Nanobody variants against Mycobacterium bovis Mb0031

Our target is the uncharacterized protein Mb0031 from Mycobacterium bovis: MVSGSDSRSEPSQLSDRDLVESVLRDLSEAADKWEALVTQAETVTYSVDLGDVRAVANSDGRLLELTLHPGVMTGYAHGELADRVNLAITALRDEVEAENRARYGGRLQ

Our starting binder is this nanobody, numbered sequentially along its chain: EVQLVESGGGVVQPGGSLRLSCAASGFTIRIYNLYWYRQAAGIERELIARINFDGRAKYVDSVKGRFTISRDNSENTMYLQMNSLRAEDTGLYYCAAEGIIRRSDKSYFYWGQGTLVTVSS

This is the structural model for those sequences.
């Protein structure tokens, strides 16, 4: 039974916390690189919200945001979290590419 | 262009079965939540079943246990298996797709044209 208090008293094992923190740090570093590249103005953004993972990209397919619901640290094995993040990012990229193909009829650089 | 095309409707006797299909083109259903609605004469269109992008399904009480919604992402098609059909199930059946992607200037909700199901003796 879900108790409704998702951040309060759930003990986390140190190794599980370390793994999640490592994944979050890697993603944060990637986001920082993309922030430096995204100084140019964009007017259209795409977002996906899986409930536990939210991501935002621009019309070039560059990742602008990646947000994890606090409960993912207690709800998923490490590989499952990575799969959910990859689903979100891939879905955004596929949609941006499909929209660009419909508009321009080809690849974009 | 984006299209949803229903098929499989027809005339069937009470207690019979039908399988409806909803084929998508112009987008991949993998990143869409999918729905079946029905509309009987003189009644507003009603949601009867939903299947999320990750495969989880929900049903309204009036069809639960008799209808099964499913999806086949490799065929880009959704299905509705309808068993133990009743006269009350007669109506126009629509599929719909709702993208899990949002865009700041576009809606990702699409409707099919509908397929008629008639349950009569």
């Amino acid at each position: 039974m879900v108790s409704g208090s998702d951040s309060r008293s759930e003990p986390s094992q140190l190794s599980d916390r370390d793994l999640v923190e490592s994944v979050l740090r890697d993603l944060s570093e990637a986001a920082d690189k993309w922030e430096a590249l995204v100084t140019q103005a964009e007017t259209v953004t795409y977002s996906v919200d899986l409930g536990d993972v939210r991501a935002v990209a621009n019309s070039d397919g560059r990742l602008l945001e990646l947000t994890l619901h606090p409960g993912v640290m207690t709800g998923y094995a490490h590989g499952e979290l990575a799969d959910r993040v990859n689903l979100a990012i891939t879905a955004l990229r596929d949609e941006v590419e499909a929209e660009n193909r419909a508009r321009y009829g080809g690849r974009l650089q | 262009e984006v299209q949803l095309v229903e098929s499989g409707g027809g005339v069937v006797q009470p207690g019979g079965s039908l399988r409806l299909s909803c084929a998508a083109s112009g987008f991949t259903i993998r990143i869409y939540n999918l729905y079946w609605y029905r509309q009987a004469a003189g009644i507003e269109r009603e949601l009867i079943a939903r299947i999320n992008f990750d495969g989880r399904a929900k049903y309204v009480d009036s069809v639960k246990g008799r209808f099964t919604i499913s999806r086949d992402n490799s065929e880009n098609t959704m299905y509705l298996q309808m068993n133990s059909l009743r006269a009350e199930d007669t109506g126009l059946y629509y599929c719909a797709a709702e993208g899990i992607i949002r865009r700041s200037d576009k809606s990702y909700f699409y409707w099919g044209q509908g397929t008629l199901v008639t349950v009569s003796s």

Every structure and binding change here comes from a model's prediction, and none is measured.

We begin with R102L, which swaps arginine for leucine in the binder's CDR3 loop. The edit is predicted to be harmless. It removes a positive charge, but the model cannot place the nanobody reliably with either residue, so we have no contacts to compare. The starting design remains the running best.

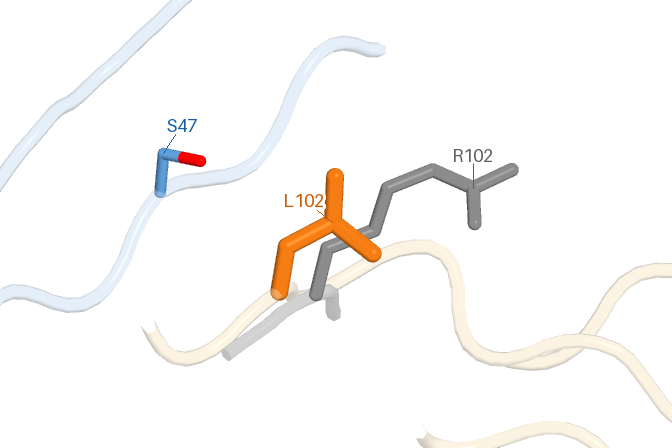
R102L is shown with target S47, with the old side chain in gray, the new one in orange and the target in blue. These views use one predicted model apiece and draw its polar contacts as dashes; the text counts only contacts that most of the models share.

One position earlier, I101N is predicted to be harmful. A hydrophobic isoleucine becomes a polar amide of similar size. Neither version settles into a dependable position on the target, so contacts cannot tell us why, and we keep isoleucine.

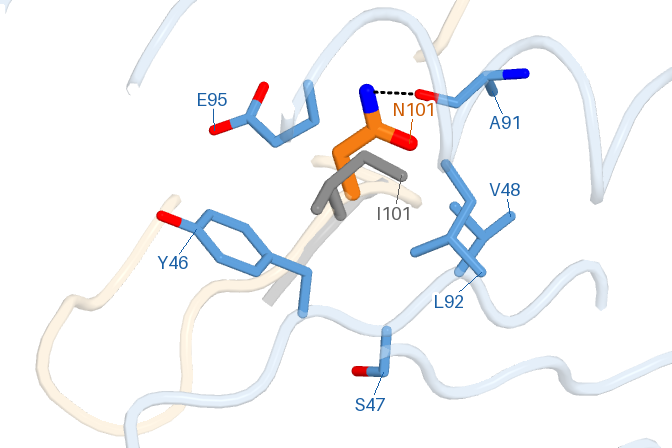
I101N is shown with target Y46, S47, V48, A91, L92 and E95.

Further along CDR3, K106N is computed to be unfavorable. Asparagine is shorter than lysine and lacks its charge. Either difference could matter, but the placement is still too uncertain to say, and lysine stays.

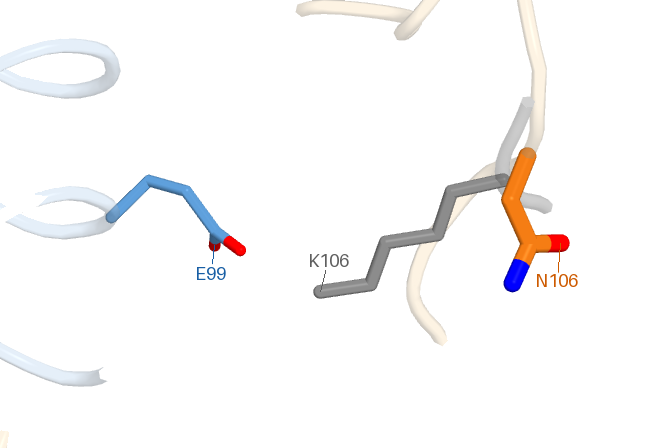
K106N is shown with target E99.

Next, Y108S trades a CDR3 tyrosine for a small serine, and predicted binding is about the same. The ring seems dispensable here, although we still have no trustworthy picture of the complex. We stay with the starting design.

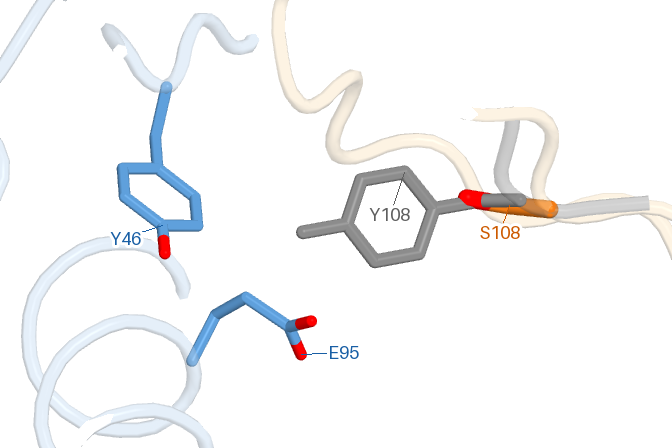
Y108S is shown with target Y46 and E95.

Now we move to CDR1 with I31W, and this design is predicted to bind far more tightly. With isoleucine there is no reliable interface, and with tryptophan we have one to read. The broad indole ring lies against L87, T90, A91 and D94 on a target helix and makes a hydrogen bond to D94. Tryptophan offers both a large packing surface and a ring NH that can donate to an acid, and that combination plausibly anchors the nanobody. This becomes the running best.

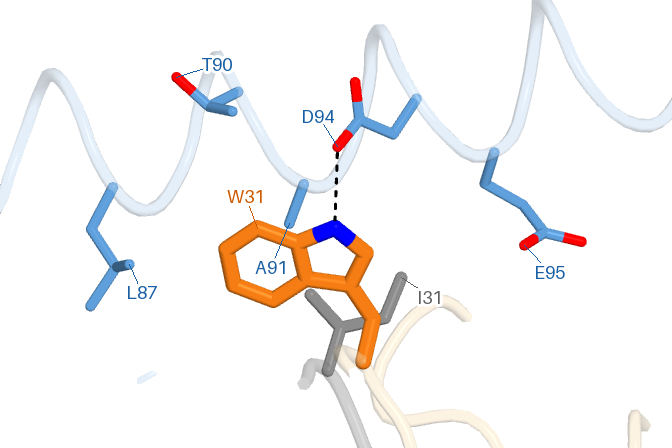
I31W is shown with target L87, T90, A91, D94 and E95.

On that background, R103M, S104L and D105V make three consecutive CDR3 residues hydrophobic. Together they are computed to be strongly unfavorable. Binder R103 rests on target V44 and Y46 and forms a salt bridge with E99; methionine keeps the packing but cannot pair charges. Binder S104 hydrogen-bonds to the backbone of target T45, whereas leucine only grazes that residue, and position 105 loses its faint contact with target V44. Salt bridges also shift elsewhere, with binder R30 losing target D94 and binder K106 gaining target E95. This stretch probably benefits from its polar contacts, but we cannot blame one edit, and none is kept.

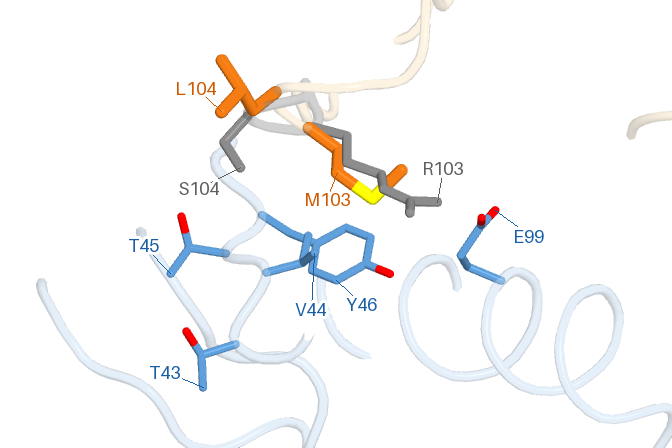
R103M and S104L are shown with target T43, V44, T45, Y46 and E99.

Another CDR3 combination, I100M, I101Y and K106Y, is predicted to be very harmful. In the running best, binder I100 touches target V48, binder I101 nestles among target Y46, V48, A91, L92 and E95, and binder K106 pairs with target E99. After the edits, the model no longer finds a convincing arrangement. Tyrosine may be too bulky at 101, between the target's strand and helix, and the lost charge at 106 may add to the cost. The running best is unchanged.

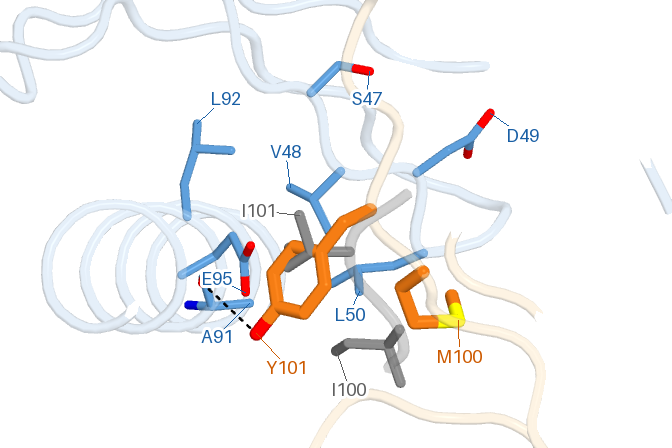
I101Y and I100M are shown with target S47, V48, D49, L50, A91, L92 and E95.

With W31T in CDR1 and I100L and R102I in CDR3, the nanobody is predicted to bind more weakly. Threonine still reaches target L87 and A91 but gives up T90 and D94, including the hydrogen bond. Leucine at 100 skims target residues 47 to 50 where isoleucine sits against V48, and position 102 keeps its backbone hydrogen bond with target S47. Binder I101 also loses target V48 and L92. A few contacts form elsewhere, but looser packing in both loops is a reasonable explanation, and we leave these edits behind.

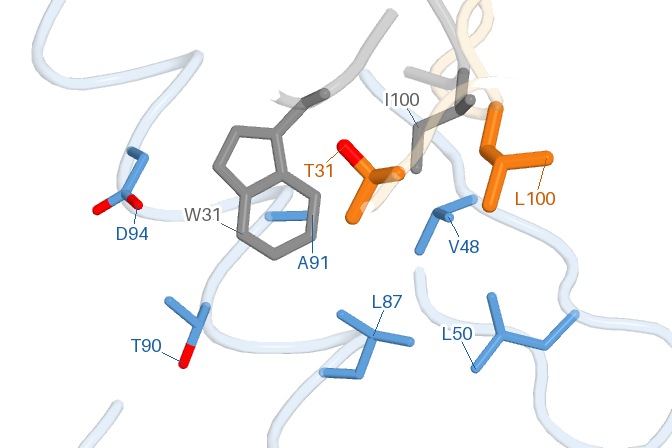
W31T and I100L are shown with target V48, L50, L87, T90, A91 and D94.

Now take I101S by itself, which is predicted to be harmless. Of isoleucine's target neighbors, serine keeps only V48 and A91, but it adds a hydrogen bond to the A91 backbone. Binder I100 gains a backbone hydrogen bond with target D49. Binder D54 pairs with target R84, though binder R56 comes near that same positive charge, and binder R103 loses its salt bridge. The new bonds may offset the lost packing. With no net gain, isoleucine stays.

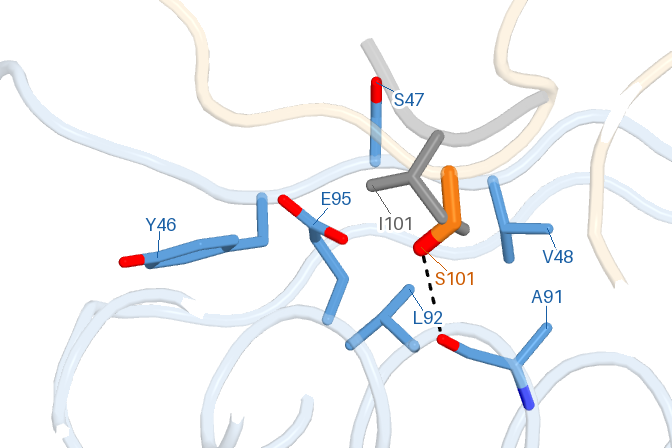
I101S is shown with target Y46, S47, V48, A91, L92 and E95.

The next design combines R102F, D105Y and K106R in CDR3, and it is predicted to bind far more weakly. Phenylalanine preserves the backbone bond with target S47, but tyrosine at 105 finds no lasting partner. Arginine at 106 loses lysine's salt bridge to target E99, so keeping a charge does not guarantee keeping its contact. Hydrogen bonds from binder S104 to target T45 and from binder Y108 to target E95 disappear too. This suggests a disturbance along the loop, and the set is dropped.

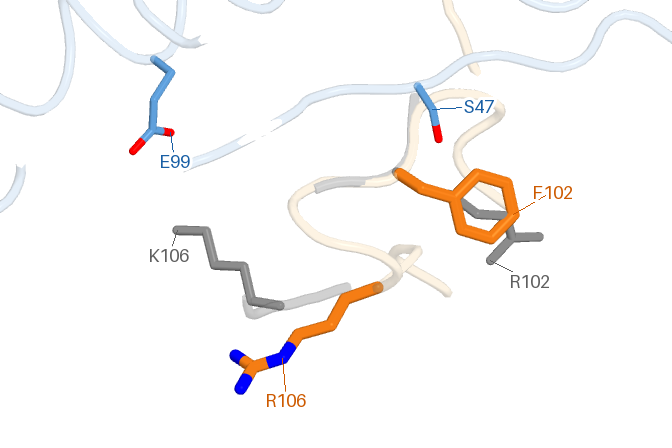
R102F and K106R are shown with target S47 and E99.

In the same loop, I101V, R102K and R103V together are computed to be favorable. Valine at 101 touches the same target residues as isoleucine, and lysine at 102 holds the same backbone bond with target S47. Valine at 103 stays against target Y46 while giving up V44 and the salt bridge to E99. Those contacts do not explain the gain. One possibility is that valine, which favors extended backbones, suits a segment running beside a target strand. All three edits enter the running best, and they share the credit.

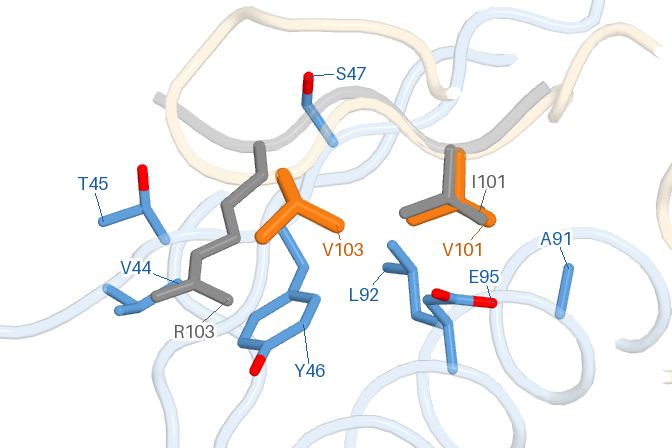
I101V and R103V are shown with target V44, T45, Y46, S47, A91, L92 and E95.

Back in CDR1, W31F leaves predicted binding essentially unchanged. Phenylalanine covers target L87, T90, A91 and D94 as tryptophan does, but cannot make the hydrogen bond. Binder F53 loses target L87, while binder V2 and V103 pick up target R107 and E95, respectively. In this background, an aromatic ring across the helix appears to be enough. The running best keeps tryptophan.

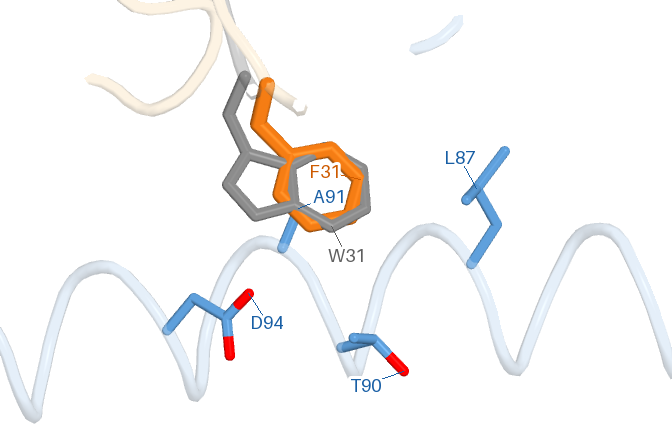
W31F is shown with target L87, T90, A91 and D94.

What about V103W in CDR3? It is predicted to be harmful. Valine touches only target Y46, whereas tryptophan spreads over the target's V44, Y46, E99 and R103 and hydrogen-bonds to Y46. Meanwhile, binder Y108 loses its hydrogen bond to target E99. The large ring may disturb its neighbors, though the contacts do not settle that. Touching more of the target is no guarantee of a better design, and valine stays.

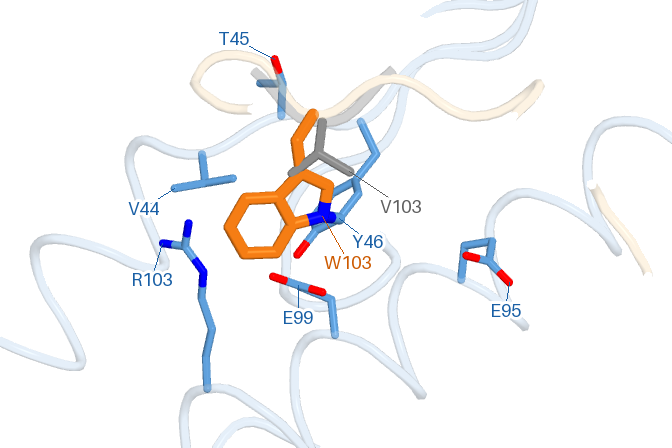
Binder V103W is shown with the target's V44, T45, Y46, E95, E99 and R103.

The same exchange two residues earlier, V101W, is computed to be strongly unfavorable. Valine fits between Y46 and V48 on the target strand and A91, L92 and E95 on the helix. With tryptophan, the model loses any reliable placement of the nanobody, as it does in the combination containing I101Y. The likely reason is that this space cannot take a large ring, so we keep valine.

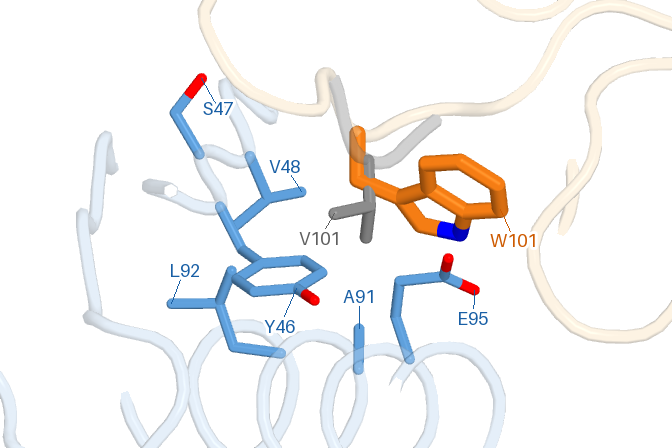
V101W is shown with target Y46, S47, V48, A91, L92 and E95.

Staying at that position, the V101N design is predicted to bind far more weakly. Asparagine hydrogen-bonds to the backbone of target A91 and touches E95, but loses valine's packing against Y46, V48, A91 and L92. Remember that serine is tolerated in an earlier background, so polarity alone is not the explanation. Serine is smaller and keeps its contact with V48, while an amide may be harder to fit and to satisfy with hydrogen bonds here. Valine remains.

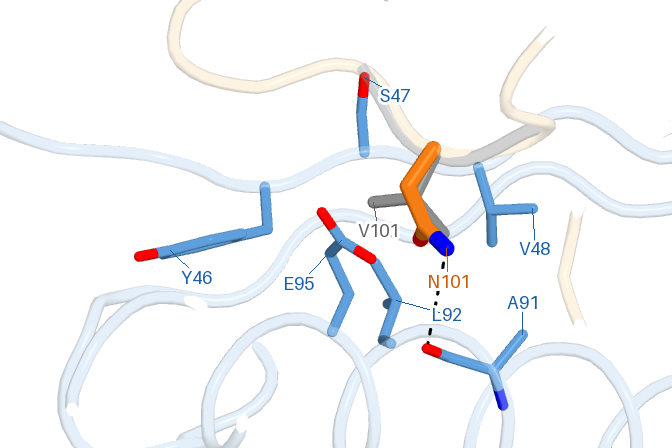
V101N is shown with target Y46, S47, V48, A91, L92 and E95.

Next door, K102S is computed to be unfavorable. Lysine and serine make the same backbone hydrogen bond with target S47. Binder D54 gains a salt bridge with target R84 and binder R56 approaches that like charge, but both changes also accompany the harmless I101S. The contacts therefore leave this result unexplained, and lysine is retained.

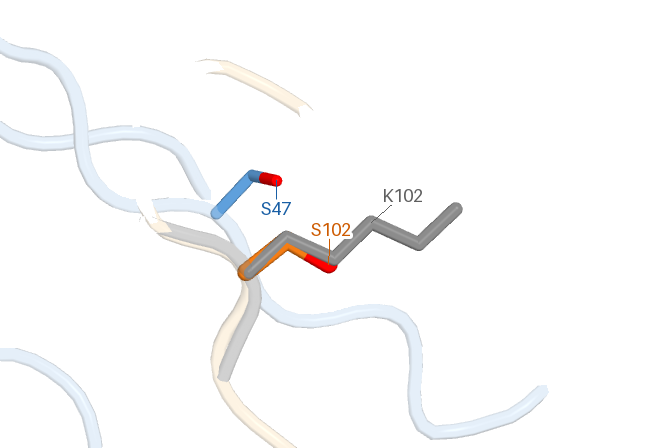
K102S is shown with target S47.

We return to Y108S, now on the current running best, and it is predicted to be helpful. Tyrosine hydrogen-bonds to target E99, while serine has no consistent contact with the target, so no new bond accounts for the gain. Perhaps removing the ring lets the rest of CDR3 sit more comfortably. The same edit is neutral in the starting design, which shows how much the surrounding sequence matters. S108 joins the running best.

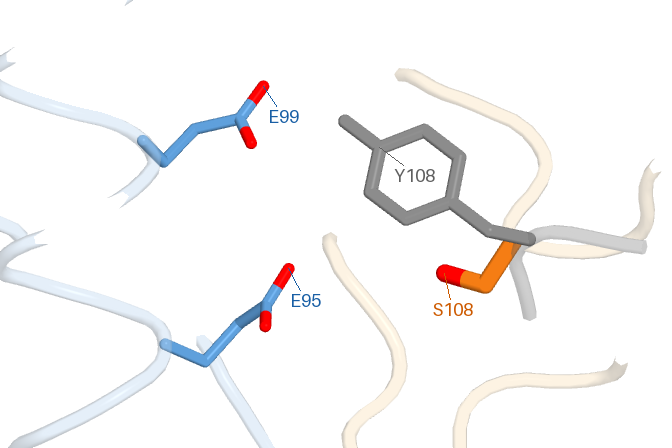
Y108S is shown with target E95 and E99.

Now T28S and W31F in CDR1 come with S104N in CDR3, and the combination is predicted to be harmful. Position 28 has no regular target partner either way. Phenylalanine keeps the helix packing without the hydrogen bond to target D94, and asparagine keeps the bonds to target T45 while shifting its packing to V44. Further along, two salt bridges vanish, binder D105 with target R103 and binder K106 with target E99. These polar losses may explain the decline, and the edits are not carried forward.

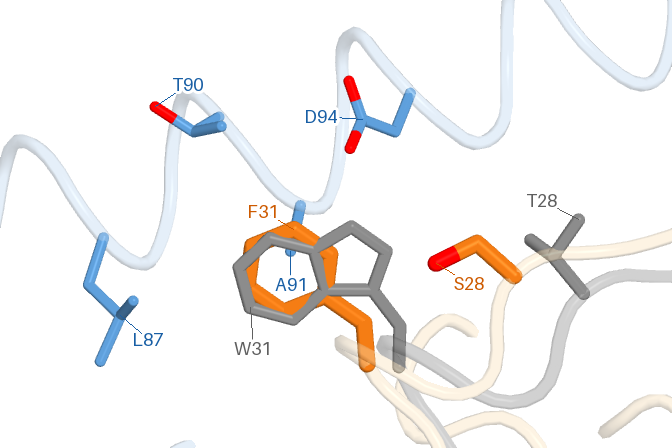
W31F and T28S are shown with target L87, T90, A91 and D94.

With W31F alone on this running best, the design is predicted to bind more weakly. Phenylalanine still lies against target L87, T90 and A91, but now loses D94 entirely, both the packing and the hydrogen bond. Its earlier tolerance evidently depends on the background, and tryptophan's longer reach and NH probably make it the more dependable fit. We keep W31.

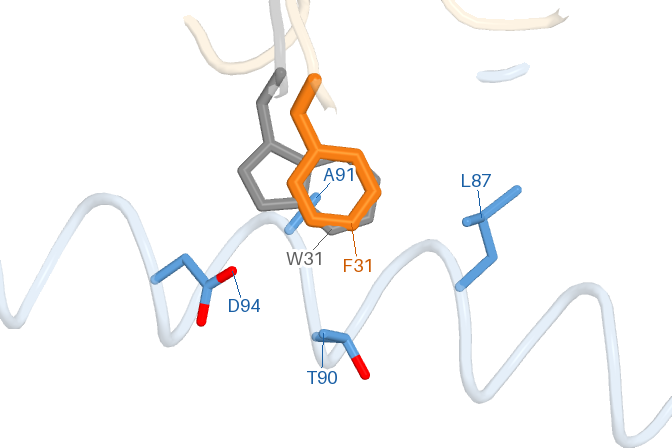
W31F is shown with target L87, T90, A91 and D94.

The best design overall carries I31W, I101V, R102K, R103V and Y108S. It has a confidently modelled interface and is predicted to bind far more tightly than the start. Here is its sequence: EVQLVESGGGVVQPGGSLRLSCAASGFTIRWYNLYWYRQAAGIERELIARINFDGRAKYVDSVKGRFTISRDNSENTMYLQMNSLRAEDTGLYYCAAEGIVKVSDKSSFYWGQGTLVTVSS

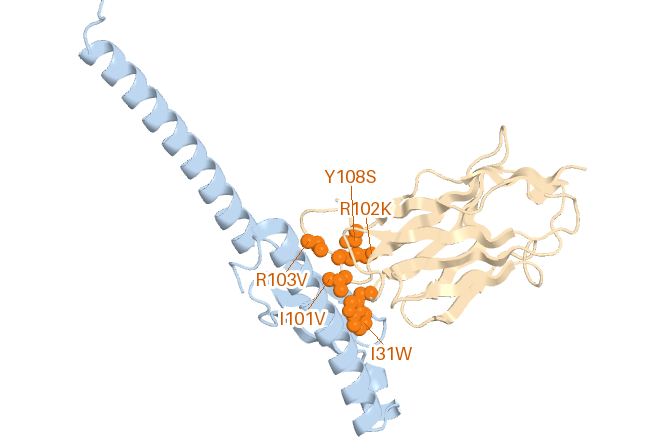
The whole final complex is shown with the target in pale blue, the binder in pale orange and the side chains that differ from the start as orange spheres.

So what does this target want from a binder? The predictions favor a large aromatic residue at binder position 31, most reliably tryptophan, covering the target helix from L87 to D94 and hydrogen-bonding to D94. Nearby, F53 in CDR2 rests on target L50 and L87. At binder position 101 they favor a compact side chain between strand and helix: valine and isoleucine fit, and serine is tolerated where it is tried.

The rest of the favored CDR3 follows the target strand. Binder I100 and V103 lay modest hydrophobic side chains on target V48 and Y46, while binder K102 and S104 pair their backbones with target S47 and T45. Lysine fares better than serine at 102, for reasons the contacts do not reveal. Opposite charges complete the interface, with binder D105 meeting target R103 and binder K106 meeting target E99, and in this setting a small serine is preferred to tyrosine at 108.

The predictions argue against a large ring or asparagine at 101, against tryptophan at binder position 103, and against combinations that strip the polar contacts from positions 104 to 106. They reward bulk at position 31 on the target's helix, and favor compact packing residues and matched charges along CDR3.